Side-chain swaps in a minibinder against a Promicromonosporaceae anti-sigma factor

The binder covered a mostly helical surface of its target, an anti-sigma regulatory factor (a serine/threonine protein kinase) from Promicromonosporaceae, where nonpolar patches lay among charged side chains. The 81-residue minibinder met this surface with its first helix, several loop residues and its third strand. All structures and outcomes were computed rather than measured, so every effect on binding is a prediction.

Target sequence, possibly a single domain: MIVRRELDAAPSAVDEVLELVDGLTAGLGETVAFDLRLACEEIFVNIVSYAYPGGTGRASLTWEHDPVARRVTVTFEDSGIPFNPLDQPAPDLGVPIAEREIGGLGIVMARQRVDEMRYERAHGRNVLTLVKECRA

Starting binder: RARFIFEGDLPVEDEEEAELLFEVFAYRQAFREGRDPRDAFQTGDGRPLDPDKVYVVKMNPKTFDIDVREATPEEVEALDQ

This is the structural model for those sequences.
């Protein structure tokens, strides 16, 4: 099963992404749904925040569920400036929460909860792919 | 610094992971509400957290909504047991 959605790279589209993910994860189990929702929101919020500085743009989400391999692959694309969220400094967890800058932790947690995340810059687009195994 | 009691069934291994999720959910809730992310940590009525108090944090694993309230004396006592 493959689903593709075109989106505004805007805060107003976050709910649209989450509603899509919630519908597509129905029946995959609560932990898989939690992990995919966490990762997809983080990736999309990064696109909204960083892809189009001083402006707006578009993003796409491609969802592929392979029920034989029991795998979900989600691909986000945008045409913004080059930005790899996986290449961000990890937050220093030894620093108390009140002393850390907010941000960066969401991508760390998303990476821990999915089986693969990878980034490439191709053909003027940022392409971020995540893979989650659904062994329920 | 404030201490936390986490309510609900989250897919986490320990309280340290629950605290990290709370940070993520608080930041995302501020983002959705258009609030300054530096004000992410607040009670449900918009008050900043008191470092000398204990708070009950309920995180919804389906919606990612958070609810933060001051713990009752009974809840504080149970935490210290």
């Amino acid at each position: 099963m493959i689903v593709r959605r075109e989106l505004d790279a805007a805060p107003s589209a976050v709910d649209e992404v989450l509603e899509l993910v919630d519908g597509l994860t129905a029946g995959l189990g609560e932990t898989v749904a939690f992990d995919l929702r966490l990762a997809c929101e983080e990736i999309f919020v990064n696109i909204v925040s960083y892809a189009y500085p001083g402006g707006t743009g578009r993003a796409s989400l491609t969802w592929e569920h392979d029920p034989v391999a029991r795998r979900v692959t989600v691909t986000f694309e945008d045409s913004g400036i080059p930005f790899n969220p996986l290449d961000q400094p990890a937050p220093d967890l030894g620093v108390p929460i009140a002393e850390r800058e907010i941000g960066g932790l969401g991508i760390v947690m998303a990476r821990q909860r999915v089986d693969e995340m990878r980034y490439e810059r191709a053909h003027g687009r940022n392409v971020l792919t995540l893979v989650k195994e659904c062994r329920a | 610094r404030a201490r936390f009691i986490f309510e609900g069934d989250l897919p986490v291994e320990d309280e340290e992971e629950a605290e990290l999720l709370f940070e993520v959910f608080a930041y995302r809730q501020a983002f959705r509400e258009g609030r300054d992310p530096r004000d992410a940590f607040q009670t449900g009525d918009g008050r900043p957290l008191d470092p000398d108090k204990v708070y009950v944090v309920k995180m919804n694993p389906k919606t990612f909504d958070i609810d933060v309230r001051e713990a009752t004396p009974e809840e504080v006592e149970a935490l210290d047991q």

Every swap was in the binder, and each design was made from and compared with the best design so far, called the parent.

1. L20W enlarged a leucine in the binder's first helix that lay against target L93, L105 and M109. Taken alone, the swap was predicted to leave binding about as tight as the parent's. Tryptophan met the same target residues, which suggested that its larger ring found no useful extra surface in this setting. The parent was kept.

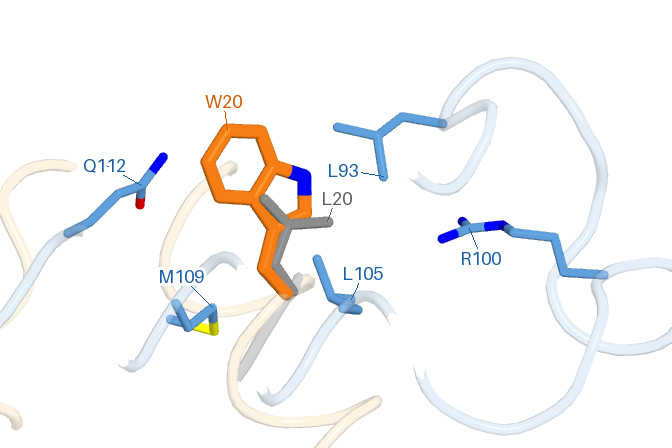
L20W beside target L93, L105 and M109, with the old side chain in gray, the new one in orange and target residues in blue. Throughout, dashed lines are the polar contacts of just the one model drawn; a bond that most other predictions lack is treated as absent in the text.

2. F41M replaced a binder loop phenylalanine that rested on target I97. According to the prediction, this design bound much as the parent did, and it was not taken further. Methionine only grazed I97, so the ring's contact probably contributed little.

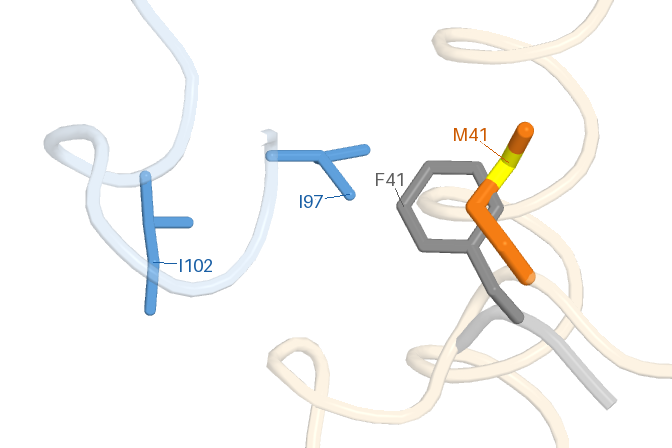
The F41M swap with target I97 and I102.

3. L20I put a β-branched isomer in place of the helix leucine that touched target L93, L105 and M109. With this swap, the target was expected to be held about equally tightly. Isoleucine kept L93 and M109 but lost L105, and binder V24 parted from target M109. The patch appeared to tolerate small changes in nonpolar packing, and the parent stood.

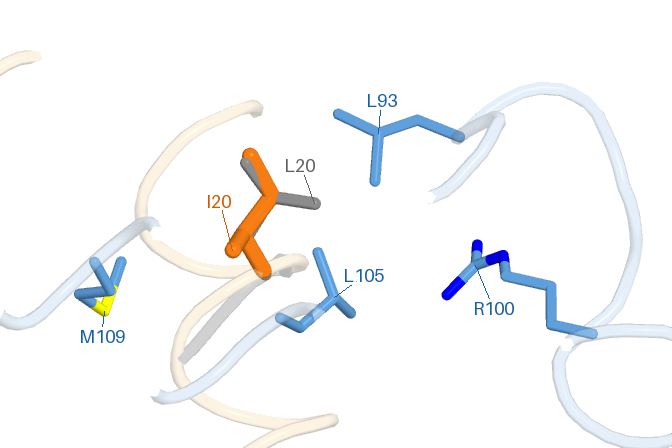
The L20I swap with target L93, R100, L105 and M109.

4. E15I, E23Q and Y27R were combined in the first helix. Binder E15 had no steady partner, E23 lay against target I97 and L105 and formed a salt bridge with target R100, and binder Y27 leaned on target I102. Together, the swaps were predicted to weaken binding, and they were dropped. Q23 and R27 preserved the packing, and binder E19 reached target I97, but the salt bridge was gone. Removing an acid while adding a base near target R100 may have been unfavorable, although no swap was tested separately.

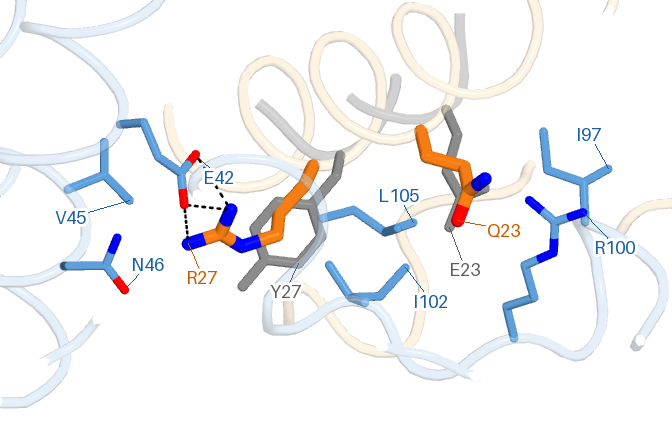
E23Q and Y27R near target I97, R100, I102 and L105.

5. V24H and Y27R in the helix were joined by T43V in a loop. Binder V24 had contacted target L105, G106 and M109, Y27 had contacted target I102, and T43 had no consistent contact. The prediction had this design binding worse than the parent, which was retained. Histidine lost L105, while arginine kept I102 and hydrogen-bonded to the backbone of target I97. Binder E23 and R28 gained packing against target R100 and V45, respectively. A polar ring may have suited the nonpolar site poorly, but Y27R, shared with design 4, could also have been responsible.

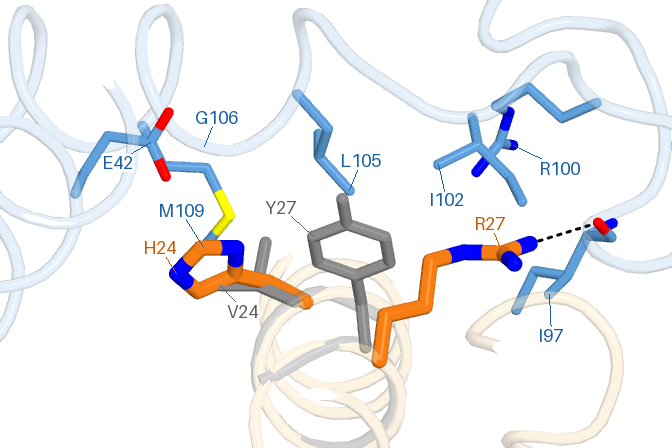
V24H and Y27R near target I97, I102, L105, G106 and M109.

6. V24I lengthened the same helix valine, facing target L105, G106 and M109, by one carbon. Had it been adopted, the modelled hold on the target would have been about the same. Isoleucine kept those partners and added none, so the site seemed to accept the extra bulk without rewarding it. Valine stayed.

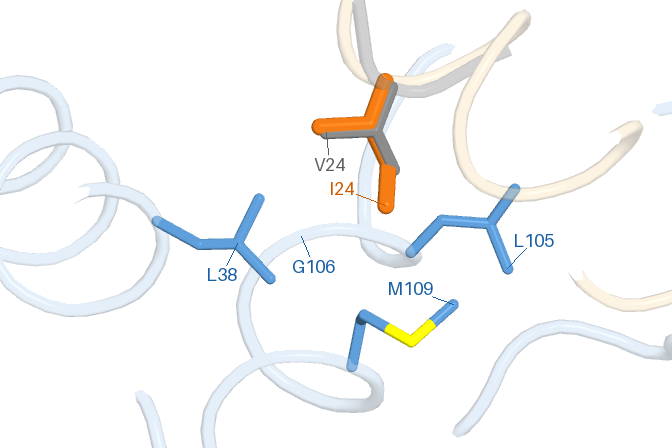
The V24I swap with target L38, L105, G106 and M109.

7. L21N placed a small amide where a helix leucine had spanned target F34 and M109. On its own, the swap was predicted to make binding far weaker, and it was discarded. The binder could not be placed on the target with confidence, leaving no new contacts to describe. The leucine probably anchored a hydrophobic patch, where an amide would give up water without finding hydrogen-bond partners.

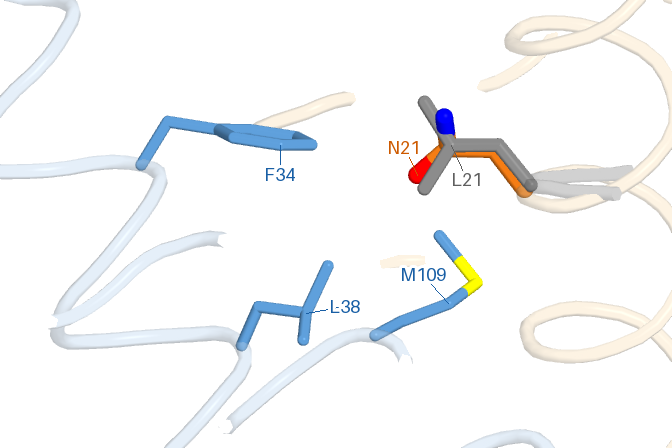
The L21N swap with target F34, L38 and M109.

8. F31W enlarged an aromatic residue late in the first helix that touched target P11 and V45. By the prediction, this design bound better than the parent. Tryptophan kept both contacts and extended to target V14 and V48, probably filling the nonpolar surface between the target's helices more completely. Nearby, binder R28 reached target V45 and binder R32 gained a salt bridge with target D15, although binder V24 lost target M109. The F31W design became the parent.

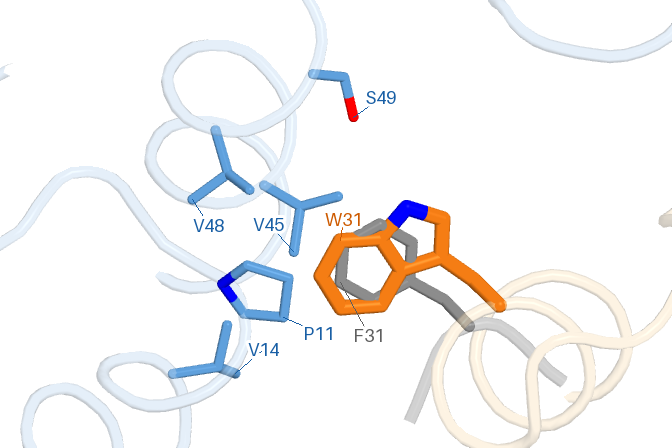
The F31W swap with target P11, V14, V45, V48 and S49.

9. L20W was repeated on the new parent, whose leucine still contacted target L93, L105 and M109. With tryptophan there, the target was expected to be held more weakly, and leucine was retained. The ring met the same partners as the leucine. Among other shifts, binder K62 and T63 lost their backbone hydrogen bonds to target R37, while binder P61 gained one. The local contacts did not explain why the outcome differed from design 1.

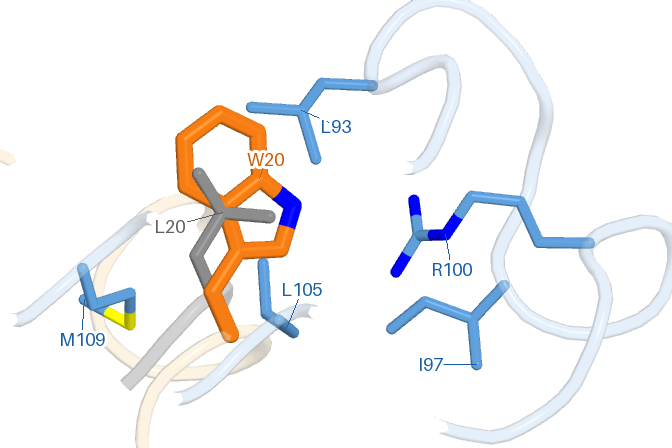
The L20W swap with target L93, I97, L105 and M109.

10. L20N, W31F and F64Q were made together. Binder L20 had touched target L93, L105 and M109; W31 had covered target P11, V14, V45 and V48; and F64, in the third strand, had lain against target F34, R37 and L38. As a set, the swaps lowered predicted affinity and were not kept. Asparagine lost L105 and phenylalanine lost V14 and V48, whereas glutamine kept its neighbors and hydrogen-bonded to the backbone of F34. Undoing F31W plausibly accounted for part of the loss, and the polar replacements may have added to it.

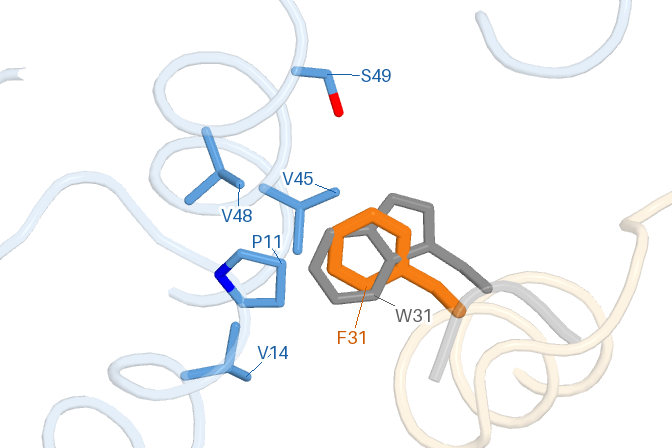
The W31F swap with target P11, V14, V45 and V48.

11. P11N replaced the binder's own P11, a loop proline that sat against target T31 and F34 and made a backbone hydrogen bond to target R113. The calculation indicated worse binding than the parent's. Asparagine preserved the hydrogen bond but neither packing contact. Proline, which was kept, probably supplied both a nonpolar surface and a stiffer loop.

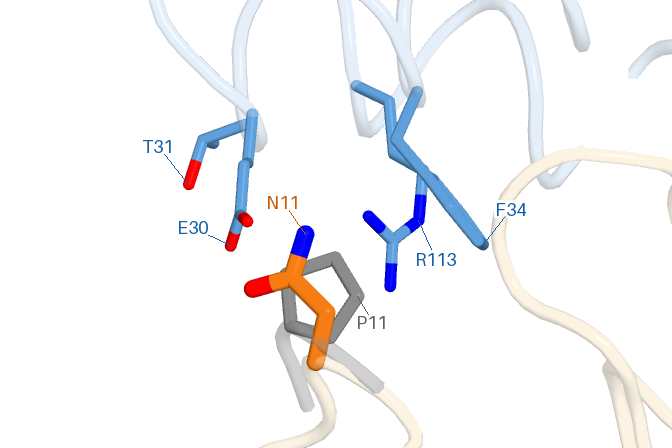
The binder's P11N swap with target E30, T31, F34 and R113.

12. R32E reversed the charge of a helix arginine that formed salt bridges with target D15 and E41. Adopting it would have loosened the predicted hold on the target, so the parent stood. Both bridges disappeared, and the new carboxylate lay close to that of E41. Attraction turning into repulsion was the likely cause, though the binder's backbone hydrogen bonds to target R37 also shifted.

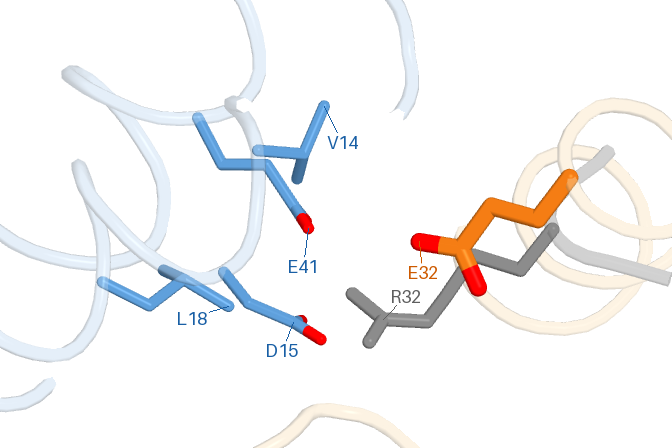
The R32E swap with target V14, D15, L18 and E41.

13. F64Q was the sole swap, removing the strand's aromatic ring from target F34, R37 and L38. Taken alone, it was predicted to bind far less tightly than the parent and was set aside. Glutamine left that patch and hydrogen-bonded to target E41, and binder T63 lost its backbone bond to R37. A polar contact apparently could not replace the ring's packing. Glutamine had stayed on the patch in design 10, which may explain the milder loss there.

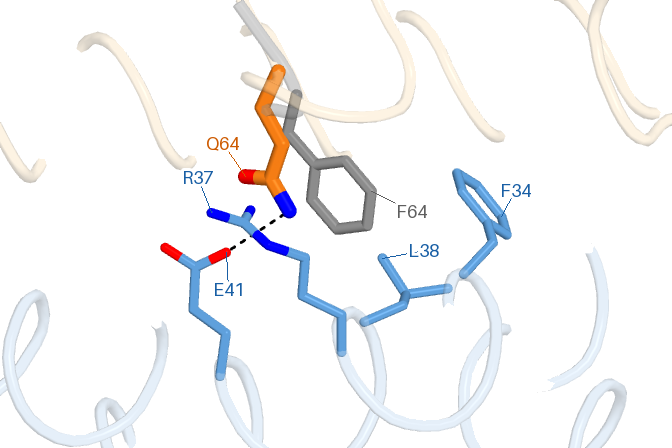
The F64Q swap with target F34, R37, L38 and E41.

14. P37E in a loop accompanied F64R and D65S in the third strand. Binder P37 had touched target I102, F64 had touched target F34, R37 and L38, and D65 had no stable partner. According to the prediction, the design bound worse, and it was dropped. Glutamate kept I102 and serine made no steady contact, while arginine traded the ring's partners for a salt bridge with target E41. Binder L20 also lost target L105 and M109. The missing ring was a plausible cause, though this design did not isolate it.

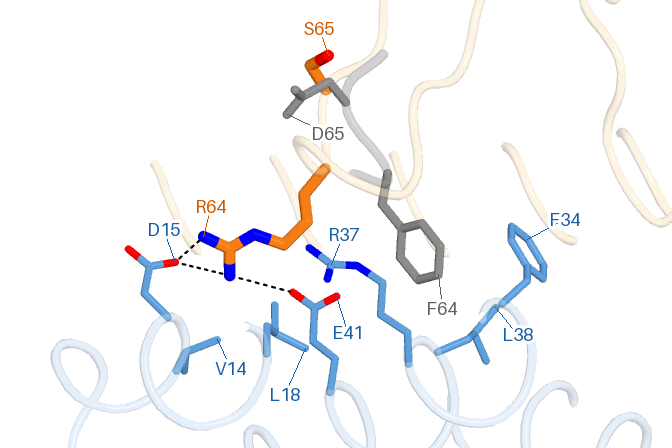
F64R and D65S near target F34, R37, L38 and E41.

15. E17M in the helix was combined with the loop swaps F41I and K62Y. Binder E17 had formed a salt bridge with target R113, F41 had rested on target I97, and K62 had made a backbone hydrogen bond to target R37. With these swaps, the target was expected to be held more weakly, and none was carried forward. Methionine met target M109, isoleucine scarcely reached I97, and tyrosine lay against R37, which lost its bonds to the binder backbone at positions 62 and 63. Binder E13 took over the bridge to R113. The lost polar contacts may have outweighed the new packing, but the effects could not be separated.

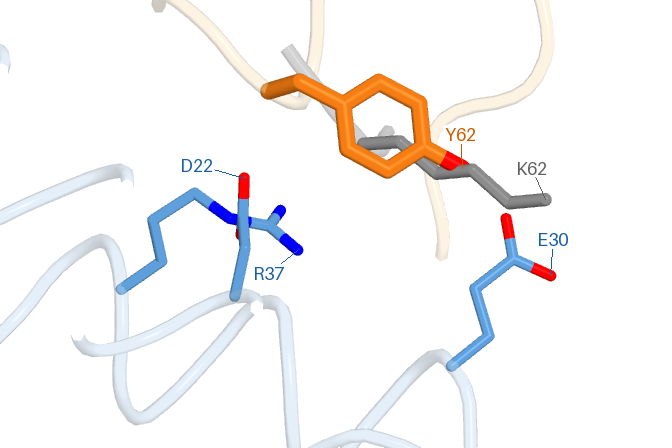
The K62Y swap with target D22, E30 and R37.

16. F64R was made by itself, replacing the ring that contacted target F34, R37 and L38. In isolation, it gave weaker predicted binding than the parent, which was retained. Arginine again paired with target E41 instead of covering the patch, and binder R32 lost its bridge to target D15. As with glutamine, the polar interaction seemed a poor exchange for aromatic packing, and this swap could have accounted for the outcome of design 14.

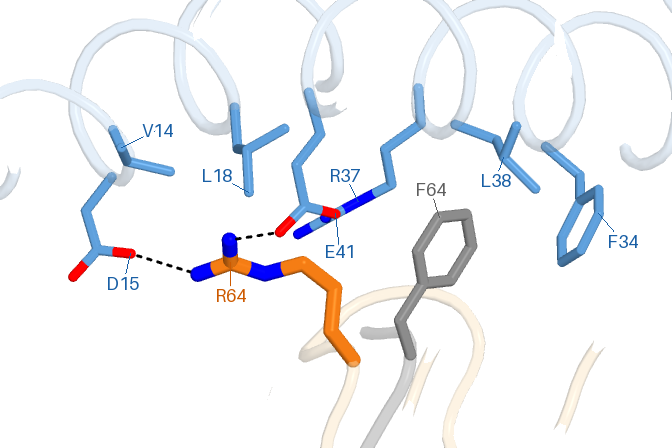
The F64R swap with target D15, F34, R37, L38 and E41.

17. A2L, near the binder's N terminus, was combined with L20W and E23S in the helix. Binder A2 had no steady contact, L20 had touched target L93, L105 and M109, and E23 had lain against target I97 and L105 while pairing with target R100. The prediction had this design binding better, and it became the parent. Tryptophan now contacted target P91, L93, V108, M109 and Q112 and hydrogen-bonded to the backbone of L105. Serine kept I97, which the new leucine only brushed. Binder E19 took up the salt bridge with R100, and binder F4 and E16 reached target I97 and L93, respectively. Because L20W alone had not helped, shortening residue 23, a helical turn away, may have let the ring settle differently. No single swap could be credited.

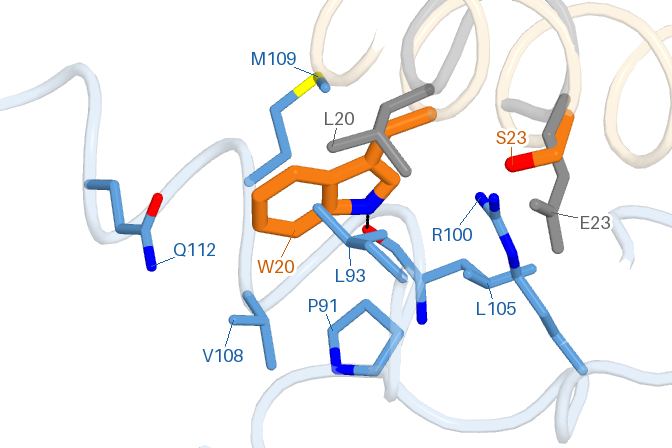
L20W and E23S near target P91, L93, L105, V108, M109 and Q112.

Design 17 was the best overall, carrying A2L, L20W, E23S and F31W. It was predicted to bind far better than the starting binder, and its interface was modelled with confidence.

Final binder: RLRFIFEGDLPVEDEEEAEWLFSVFAYRQAWREGRDPRDAFQTGDGRPLDPDKVYVVKMNPKTFDIDVREATPEEVEALDQ

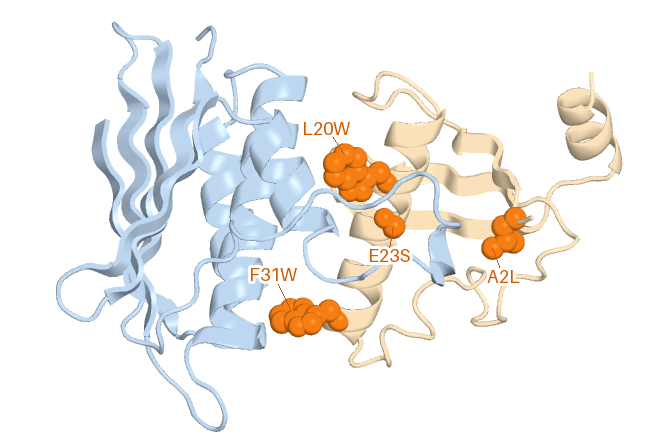
The final complex, with the target in pale blue, the binder in pale orange and the side chains that differ from the start as orange spheres.

The predictions favored nonpolar cover around target F34, supplied by binder P11, L21 and F64. Polar replacements at these positions all weakened predicted binding, most sharply L21N and F64Q alone, and new polar bonds from position 64 did not compensate. Tryptophan was preferred to phenylalanine at binder position 31, where it reached across target V14, V45 and V48. At position 32, facing target E41, arginine was favored and an acid was best avoided.

Binder positions 24 and 41 tolerated the conservative nonpolar swaps tried, whereas neither combination containing Y27R was favored. Position 20 accepted leucine or isoleucine, and tryptophan was favored there only alongside E23S and A2L. In these models, the target rewarded a larger side chain where it reached new surface, with the hydrophobic anchors and complementary charges kept in place.